# Antibody design against a Geomonas sulfurtransferase

The site on this Geomonas sulfurtransferase mixes two kinds of chemistry. Aromatic and aliphatic side chains, which favor burial, lie beside lysines and arginines, which favor water or an acidic partner. The binder, an antibody Fv, has to accommodate both within a small area. Nothing here was measured: all structures and effects on binding are model predictions.

Target: MEPKELLERMKRNKGPVIVDVRTGLEFRRGHICGAHHAPTWKIFLGLAKLPADRGTELVVTCEHGPRAQITQKILHSRGYHNVTLLSGHMAGWRRSGMPVVK

Starting design: VH: EVQLVESGGGLVKPGGSLKLSCAASGFTFSKSAMSWVRQSPEKRLEWVATIIQAIGEIYYPDSVKGRFTISRDNAKNTLYLQMSSLRSDDTAIYYCTRIKRGAPGADYWGQGTILTVSS VL: DIVVTQSPKFMSTSAGDRVSITCKARQDIDDELNWYQQKPGQSPKLLIYRASNRHTGVPDRFTGSGSGTDFTLTISSVQSEDVADYFCQQVLDIETTFGAGTKLELK

Backbone model:
């Protein structure tokens, strides 16, 4: 999903659940408004608090891509079949001048 | 029965190096997240390294970053901690711990191995 | 990075007494707090995970409570085998931290 599309959908209250899989430190330094913090290590260990409805539309982001790609595979294996990645992740989000909150 | 047995502790001079081992049995080692936790002579517990190899993640606190390296050998069911540039405040009991999927925290601890860093 | 502060540092009590140990986090950690028991000469053992869940084999007299920043471990009737050091641990972040510990002794 492209950052511009994500931002526009969020403004219309039609946005997916945004899953930020970065560390707690990275997340607290700045994240997408309304993003759900669920680090990859918690998702892998079954410790993350994810939507109970496995059909929920999820957009997964990390800093550069690799953690999000691994997370997508994990979530798919657990029945979350509506999972896409944020193109360019948080590095791309910031390069595009998109807004962040703390 | 889950068992974690640490070894390799000893007396080392400041600036020295030492490698700790942890032999694991009774569980699927290759799929487990593993950590090292140390306990100072004052009984303070400090986390020092975590490896979650299945997702390519390794973490250290700033106190040991750049000096300690956690690694694992899945064929030998062994966890390692390579320590270098040792200082007197690294003196501690070093515990090998397991972080089980679905149960947060260290659900199994070894007996510990003692590192003393002294002139 | 996330500091947890444990109190009291020492507790001397009688068998059968009810005791409570507190752990305060500097920031909201939801329910992401564990408790450990370390008996003399032994490694730490997990007692409570996620604030209030007893680990397998932990007696019912051990109860964890709290959320956010304030957490309590309660022993409803102290037994002689409960003489130990007790530690809290925040697990909100992978960079986990421990409280300084509470030493429980019997008179």
């Amino acid at each position: 999903m492209e950052p511009k599309e994500l931002l526009e959908r969020m403004k219309r209250n039609k946005g997916p659940v945004i899953v930020d899989v970065r560390t707690g430190l990275e997340f607290r330094r700045g994240h997408i408004c309304g993003a759900h913090h669920a680090p990859t290590w918690k998702i892998f260990l079954g410790l993350a608090k994810l939507p109970a409805d496995r059909g929920t539309e999820l957009v997964v982001t990390c800093e550069h891509g690799p953690r999000a790609q691994i997370t997508q595979k994990i979530l798919h294996s657990r029945g979350y079949h509506n999972v896409t990645l944020l193109s360019g992740h948080m590095a791309g989000w910031r390069r595009s001048g998109m807004p962040v909150v703390k | 029965e889950v068992q974690l047995v640490e070894s390799g502790g000893g007396l080392v001079k400041p600036g020295g190096s030492l490698k700790l081992s942890c032999a694991a049995s009774g569980f699927t080692f290759s799929k487990s997240a593993m950590s090292w936790v140390r306990q100072s002579p004052e009984k303070r517990l400090e986390w020092v390294a975590t490896i979650i190899q299945a997702i390519g993640e390794i973490y250290y606190p700033d106190s040991v970053k750049g000096r300690f390296t956690i690694s694992r050998d899945n064929a030998k069911n062994t966890l390692y901690l390579q320590m270098s540039s040792l200082r007197s405040d690294d003196t501690a009991i070093y515990y090998c711990t397991r972080i089980k999927r679905g149960a947060p925290g260290a659900d199994y601890w070894g007996q510990g191995t003692i590192l003393t860093v002294s002139s | 990075d996330i500091v947890v502060t444990q109190s009291p540092k020492f507790m001397s009590t009688s068998a059968g007494d009810r005791v409570s140990i507190t752990c305060k986090a500097r920031q909201d950690i939801d329910d992401e707090l564990n408790w450990y028991q370390q008996k003399p000469g032994q490694s730490p053992k997990l007692l409570i995970y996620r604030a209030s869940n007893r680990h397998t084999g932990v007696p019912d007299r051990f109860t964890g409570s709290g959320s956010g920043t304030d957490f309590t471990l309660t022993i409803s009737s102290v037994q002689s085998e409960d003489v130990a050091d007790y530690f809290c641990q925040q697990v909100l972040d992978i960079e986990t931290t421990f409280g300084a510990g509470t030493k429980l002794e019997l008179k």

Binder residues are marked HC (heavy chain) or LC (light chain) and numbered sequentially along each chain; unmarked residues belong to the target. Initially, HC CDR2 covers Thr40, Trp41, Phe44 and Ile70 on the target's helices, and the backbone of HC Gly102 hydrogen-bonds to that of Leu45. Acidic LC residues pair with Arg28, Lys42 and Lys49.

## 1. HC Pro104Gly

The first candidate, HC Pro104Gly, is predicted to improve binding greatly over the starting design. The CDR3 proline packed against Leu47, which glycine hardly reaches. Elsewhere, HC Ile99 now meets Leu45 and HC Arg101 meets Arg78, while HC Ile52 leaves Trp41, LC Asp93 loses its salt bridge to Arg28, and LC Arg50 comes near the like-charged Lys49. A smaller, more flexible residue may let the loop settle better against the target. This becomes the best design so far.

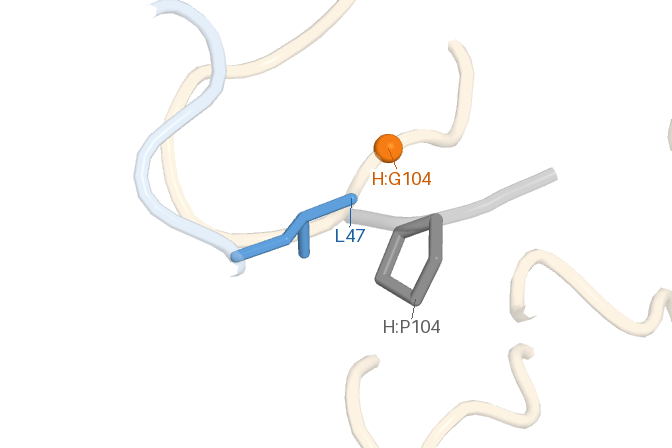
HC Pro104Gly beside Leu47, with the old side chain in gray, the new one in orange and target residues in blue. These views use one predicted model apiece and draw its polar contacts as dashes; the text goes by what most predictions agree on, which may be fewer bonds.

## 2. LC Leu92Ile

LC Leu92Ile leaves predicted binding essentially unchanged and is not kept. This CDR3 position hydrogen-bonds to Lys42 through its backbone, which either isomer can do.

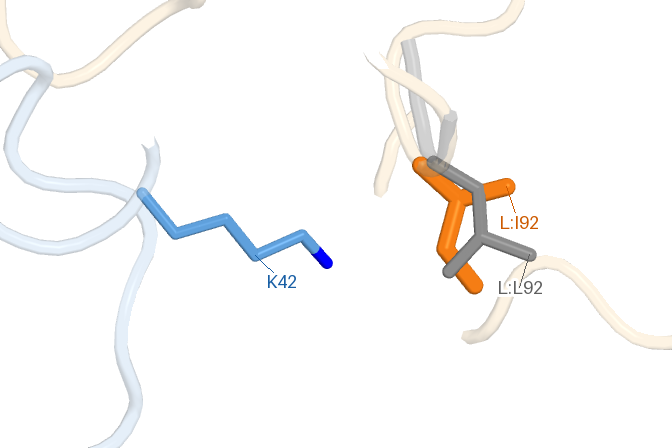
LC Leu92Ile with the target's Lys42.

## 3. LC Asp93Gly

With LC Asp93Gly the design ranks far lower, and the mutation is discarded. The aspartate only grazed Trp41, yet without it the complex cannot be modelled with confidence. So slight a contact does not explain the loss; glycine may loosen the loop that presents LC residues 92 and 94.

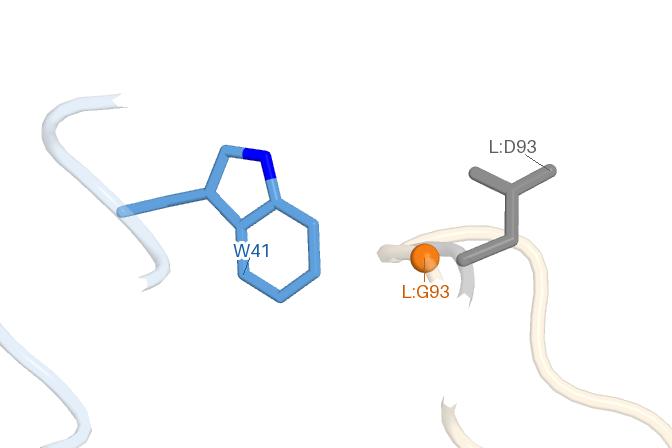
LC Asp93Gly near Trp41, with the variant laid onto the earlier design's pose.

## 4. HC Gly104Leu

HC Gly104Leu is predicted to be very harmful. Glycine made only marginal contact with Leu47, and the leucine variant yields no reliable binding arrangement. Since proline also fares much worse, the position probably needs glycine's small size or backbone freedom. Glycine stays.

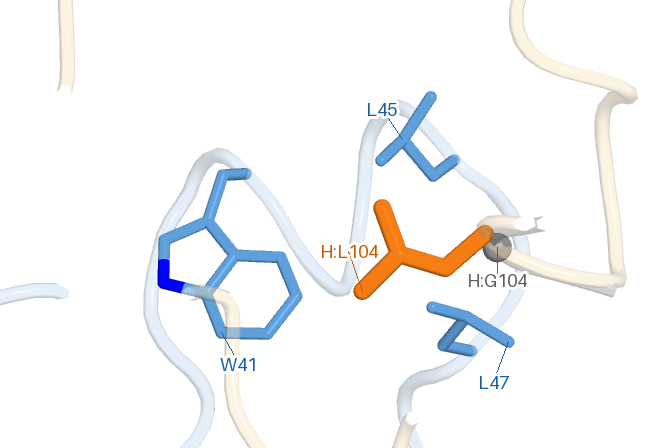
HC Gly104Leu with Trp41, Leu45 and Leu47.

## 5. LC Asp93Pro

The modelled interface deteriorates sharply with LC Asp93Pro. Like aspartate, proline merely brushes Trp41. HC Ile55 loses Ile70, although HC Ile52 gains Trp41 and Leu45 and HC Glu57 hydrogen-bonds to Thr40. Both a flexible and a rigid replacement fare badly, which suggests that aspartate, which is retained, supports a particular loop shape.

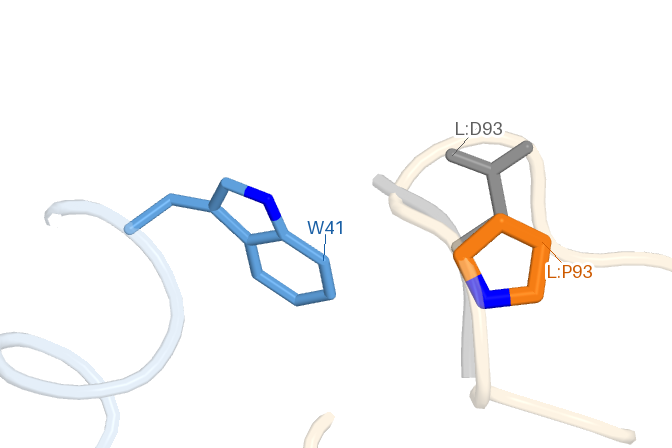
LC Asp93Pro next to Trp41.

## 6. HC Ile55Gln

HC Ile55Gln is predicted to impair binding and is rejected. The CDR2 isoleucine packed against Thr40, Trp41, Phe44 and Ile70; glutamine keeps only Phe44 and Ile70, and HC Ala54 slips off Phe44. HC Ile52 and HC Tyr59 reach Trp41 and HC Glu57 bonds to Thr40, without making up the difference. A polar amide seems poorly suited to this largely hydrophobic patch.

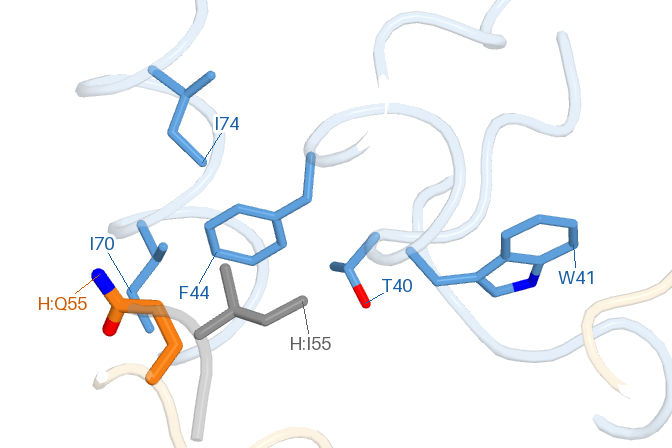
HC Ile55Gln among Thr40, Trp41, Phe44, Ile70 and Ile74.

## 7. HC Arg101Ile + LC Asp30Ser + LC Leu92Glu

The candidate HC Arg101Ile + LC Asp30Ser + LC Leu92Glu ranks higher and becomes the best design so far. HC Arg101 lay against Leu45 and the like-charged Arg78, whereas isoleucine covers Phe44 and Leu45. LC Glu92 preserves the backbone hydrogen bond to Lys42 and adds a salt bridge to it. LC Ser30 gives up the aspartate's salt bridge with Lys49, and HC Ile52 gains Leu45. Relieved repulsion and a new charge pair are both plausible benefits, but the comparison cannot credit any single mutation.

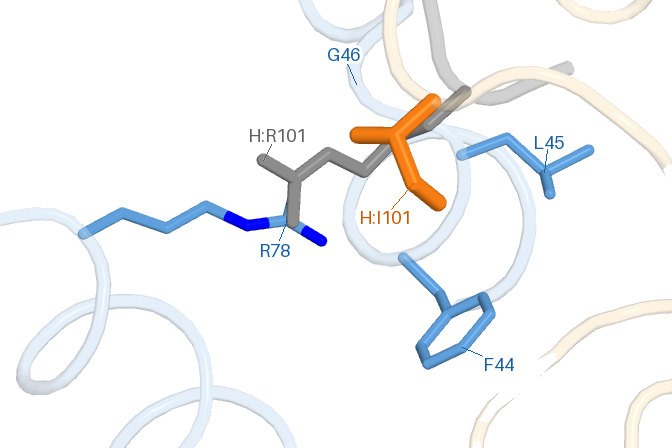
HC Arg101Ile with Phe44, Leu45, Gly46 and Arg78.

## 8. HC Glu57Met + HC Gly102Leu + LC Val91Gln

Together, HC Glu57Met + HC Gly102Leu + LC Val91Gln are predicted to be harmful, and none is carried forward. HC Met57 packs on Thr40, Trp41 and Phe44, where glutamate made little contact. HC Leu102 keeps the backbone bond to Leu45 and adds contact with Gly46, but LC Gln91 loses valine's packing on Leu47.

HC CDR2 also rearranges: HC Ile52 and HC Tyr59 gain Trp41 and HC Gln53 gains Phe44, while HC Ala54 leaves Phe44 and HC Ile55 leaves Thr40 and Trp41. The new contacts may displace better ones, though the responsible mutation cannot be identified.

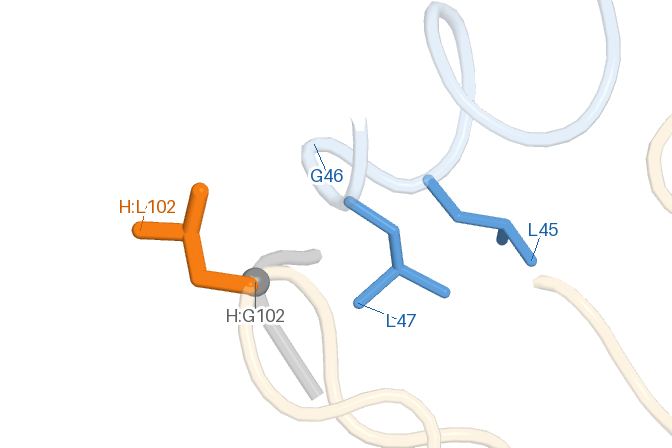
HC Gly102Leu alongside Leu45, Gly46 and Leu47.

## 9. LC Ile94Lys

LC Ile94Lys ranks lower, so isoleucine remains. Both side chains pack against Trp41, and the contacts alone do not account for the difference. Lysine may pay a price for placing a positive charge beside an already basic site.

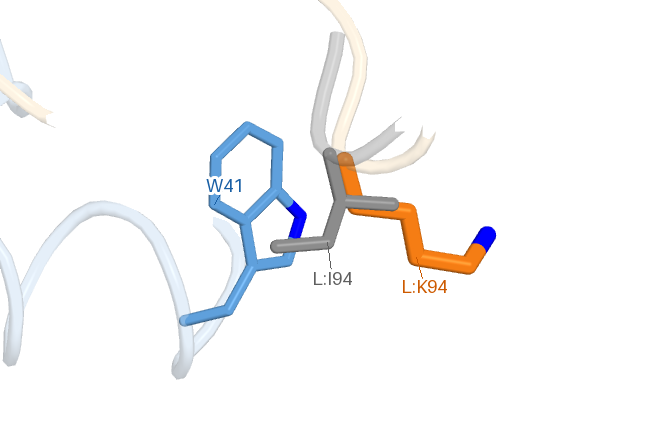
LC Ile94Lys against Trp41.

## 10. LC Glu32Leu

The modelled interface improves with LC Glu32Leu, which gives the new best design so far. The CDR1 glutamate formed salt bridges with Lys42 and Lys49; leucine instead packs against Leu47, and LC Arg50 no longer sits close to Lys49. Covering Leu47 may be worth more than these charge pairs, especially as LC Glu92 and LC Asp31 still engage the lysines.

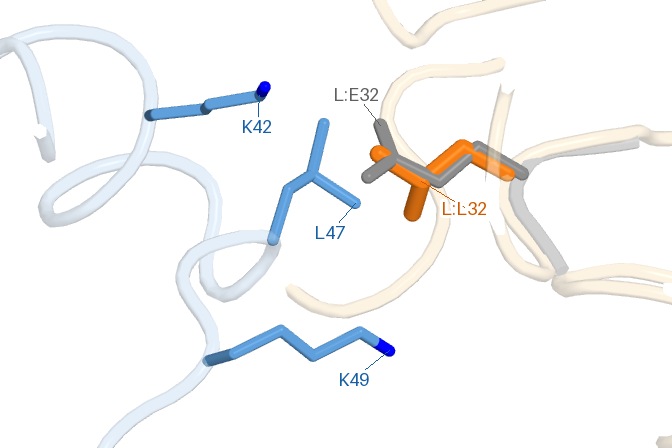
LC Glu32Leu with Lys42, Leu47 and Lys49.

## 11. HC Ile101Asn

HC Ile101Asn is predicted to impair binding and is not adopted. Asparagine trades packing on Phe44 and Leu45 for a hydrogen bond to the Gly46 backbone. That bond, which water could also supply, apparently does not repay the lost nonpolar contact.

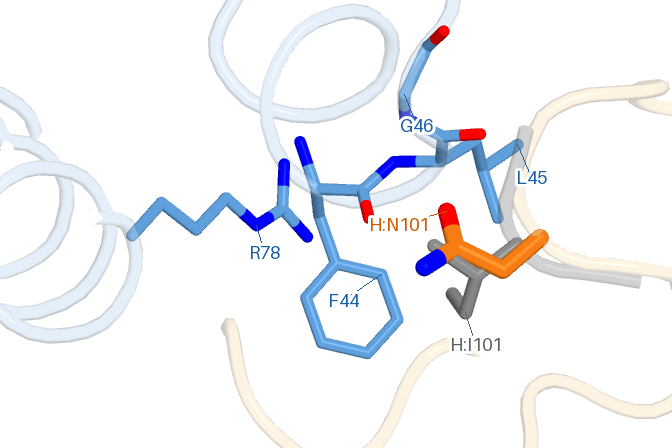
HC Ile101Asn near Phe44, Leu45, Gly46 and Arg78.

## 12. LC Asp31Tyr

LC Asp31Tyr is predicted to be harmless but brings no gain, so aspartate is kept. The salt bridge to Lys49 disappears, and tyrosine finds no stable contact in its place. This charge pair therefore seems to contribute little.

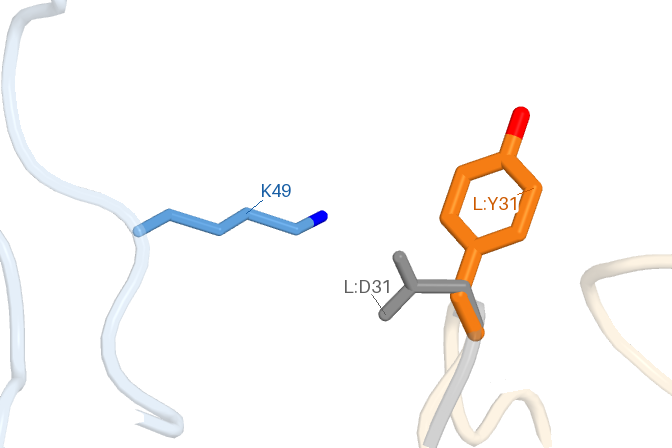
LC Asp31Tyr and the target's Lys49.

## 13. HC Ala54Gln

HC Ala54Gln ranks level with the best design so far, which stands. Glutamine rests against Phe44 as alanine did, and its extra length finds no new partner.

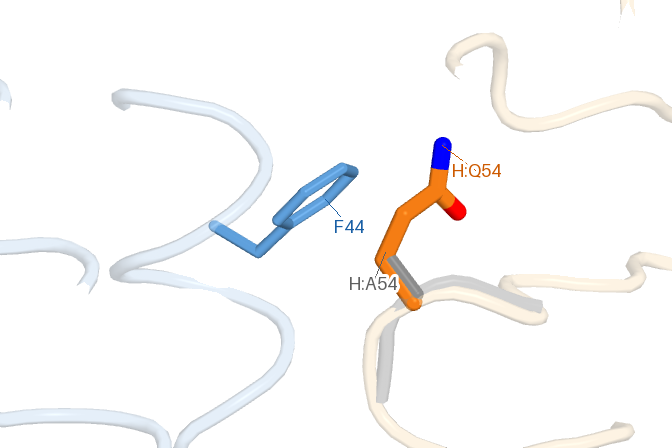
HC Ala54Gln beside Phe44.

## 14. HC Ile101Arg

The reversion HC Ile101Arg makes no appreciable difference to predicted binding, and isoleucine is retained. Arginine gives up Phe44, keeps Leu45 and again lies against Arg78, while LC Val91 loses Leu47. The like charge is thus tolerated, which casts doubt on relieved repulsion as the source of the gain in candidate 7, although LC residue 32 has since changed. Isoleucine and arginine share packing on Leu45, which asparagine lacks, so this may be the contact that matters.

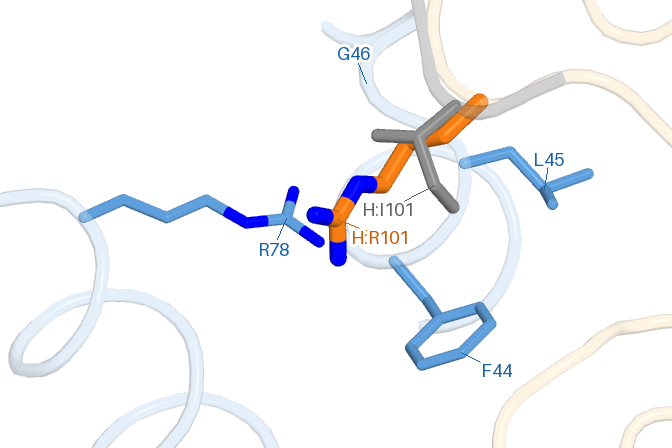
HC Ile101Arg with Phe44, Leu45, Gly46 and Arg78.

## 15. LC Leu32Phe

With LC Leu32Phe the modelled interface deteriorates, and leucine stays. Phenylalanine keeps the contact with Leu47 and extends to Lys49, but LC Val91 no longer packs on Leu47. That loss was tolerated in the previous candidate, so it is at most a partial explanation. The ring may simply fit less well than leucine.

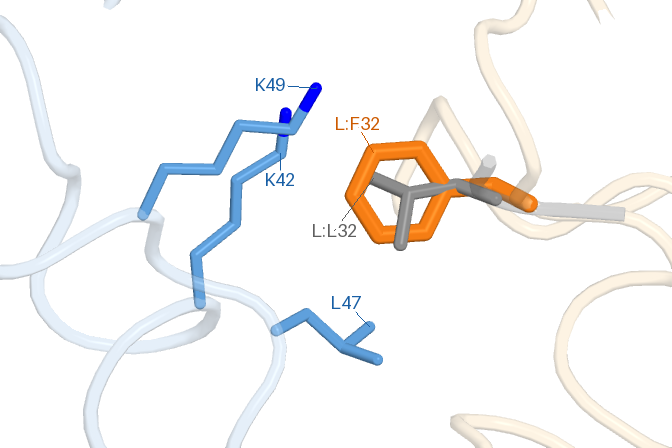
LC Leu32Phe among Lys42, Leu47 and Lys49.

## 16. HC Ala54Val

HC Ala54Val is predicted to be neutral and is not taken up. Valine contacts Phe44 just as alanine and glutamine do, suggesting that the position has room to spare but gains nothing from added bulk.

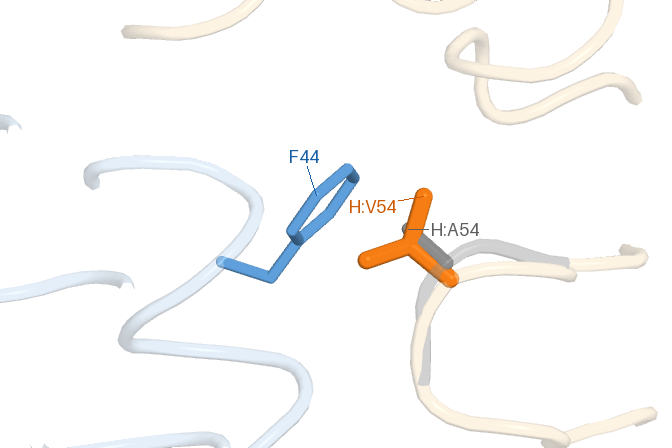
HC Ala54Val beside Phe44.

## The final design and what the target favors

The best design overall is candidate 10, which carries HC Arg101Ile + HC Pro104Gly + LC Asp30Ser + LC Glu32Leu + LC Leu92Glu. It ranks far higher than the starting design, and its interface is predicted with confidence.

Final design: VH: EVQLVESGGGLVKPGGSLKLSCAASGFTFSKSAMSWVRQSPEKRLEWVATIIQAIGEIYYPDSVKGRFTISRDNAKNTLYLQMSSLRSDDTAIYYCTRIKIGAGGADYWGQGTILTVSS VL: DIVVTQSPKFMSTSAGDRVSITCKARQDISDLLNWYQQKPGQSPKLLIYRASNRHTGVPDRFTGSGSGTDFTLTISSVQSEDVADYFCQQVEDIETTFGAGTKLELK

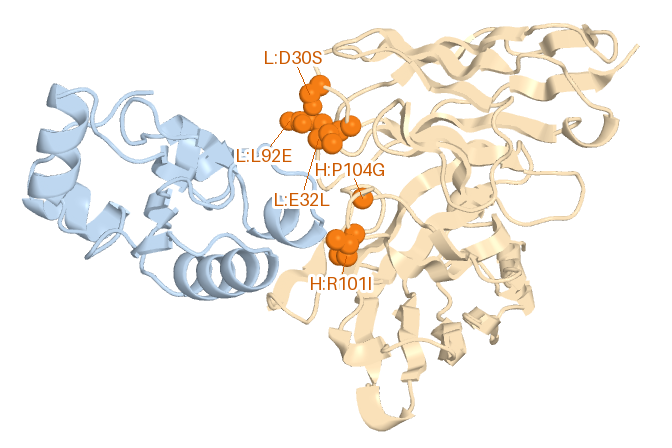
The whole final complex, with the target in pale blue, the binder in pale orange and the side chains that differ from the start as orange spheres.

The predictions favor close aliphatic coverage of Trp41, Phe44, Leu45 and Leu47. Isoleucine suits HC 55 and LC 94, leucine suits LC 32, and HC 101 appears to need a side chain that packs on Leu45, whether isoleucine or arginine. HC Ile52, HC Ile99 and LC Val91 complete this surface. Backbone hydrogen bonds from HC Gly102 to Leu45 and from LC Glu92 to Lys42 accompany the packing, and the glutamate also pairs with that lysine, although its separate value is untested.

The models strongly prefer glycine at HC 104 and aspartate at LC 93, probably for reasons of loop geometry, while HC 54 and LC 31 tolerate the substitutions tried. They disfavor glutamine at HC 55, asparagine at HC 101, lysine at LC 94, and both glutamate and phenylalanine at LC 32. At this site, a well-fitted hydrophobic contact is predicted to count for more than an additional salt bridge to Lys49.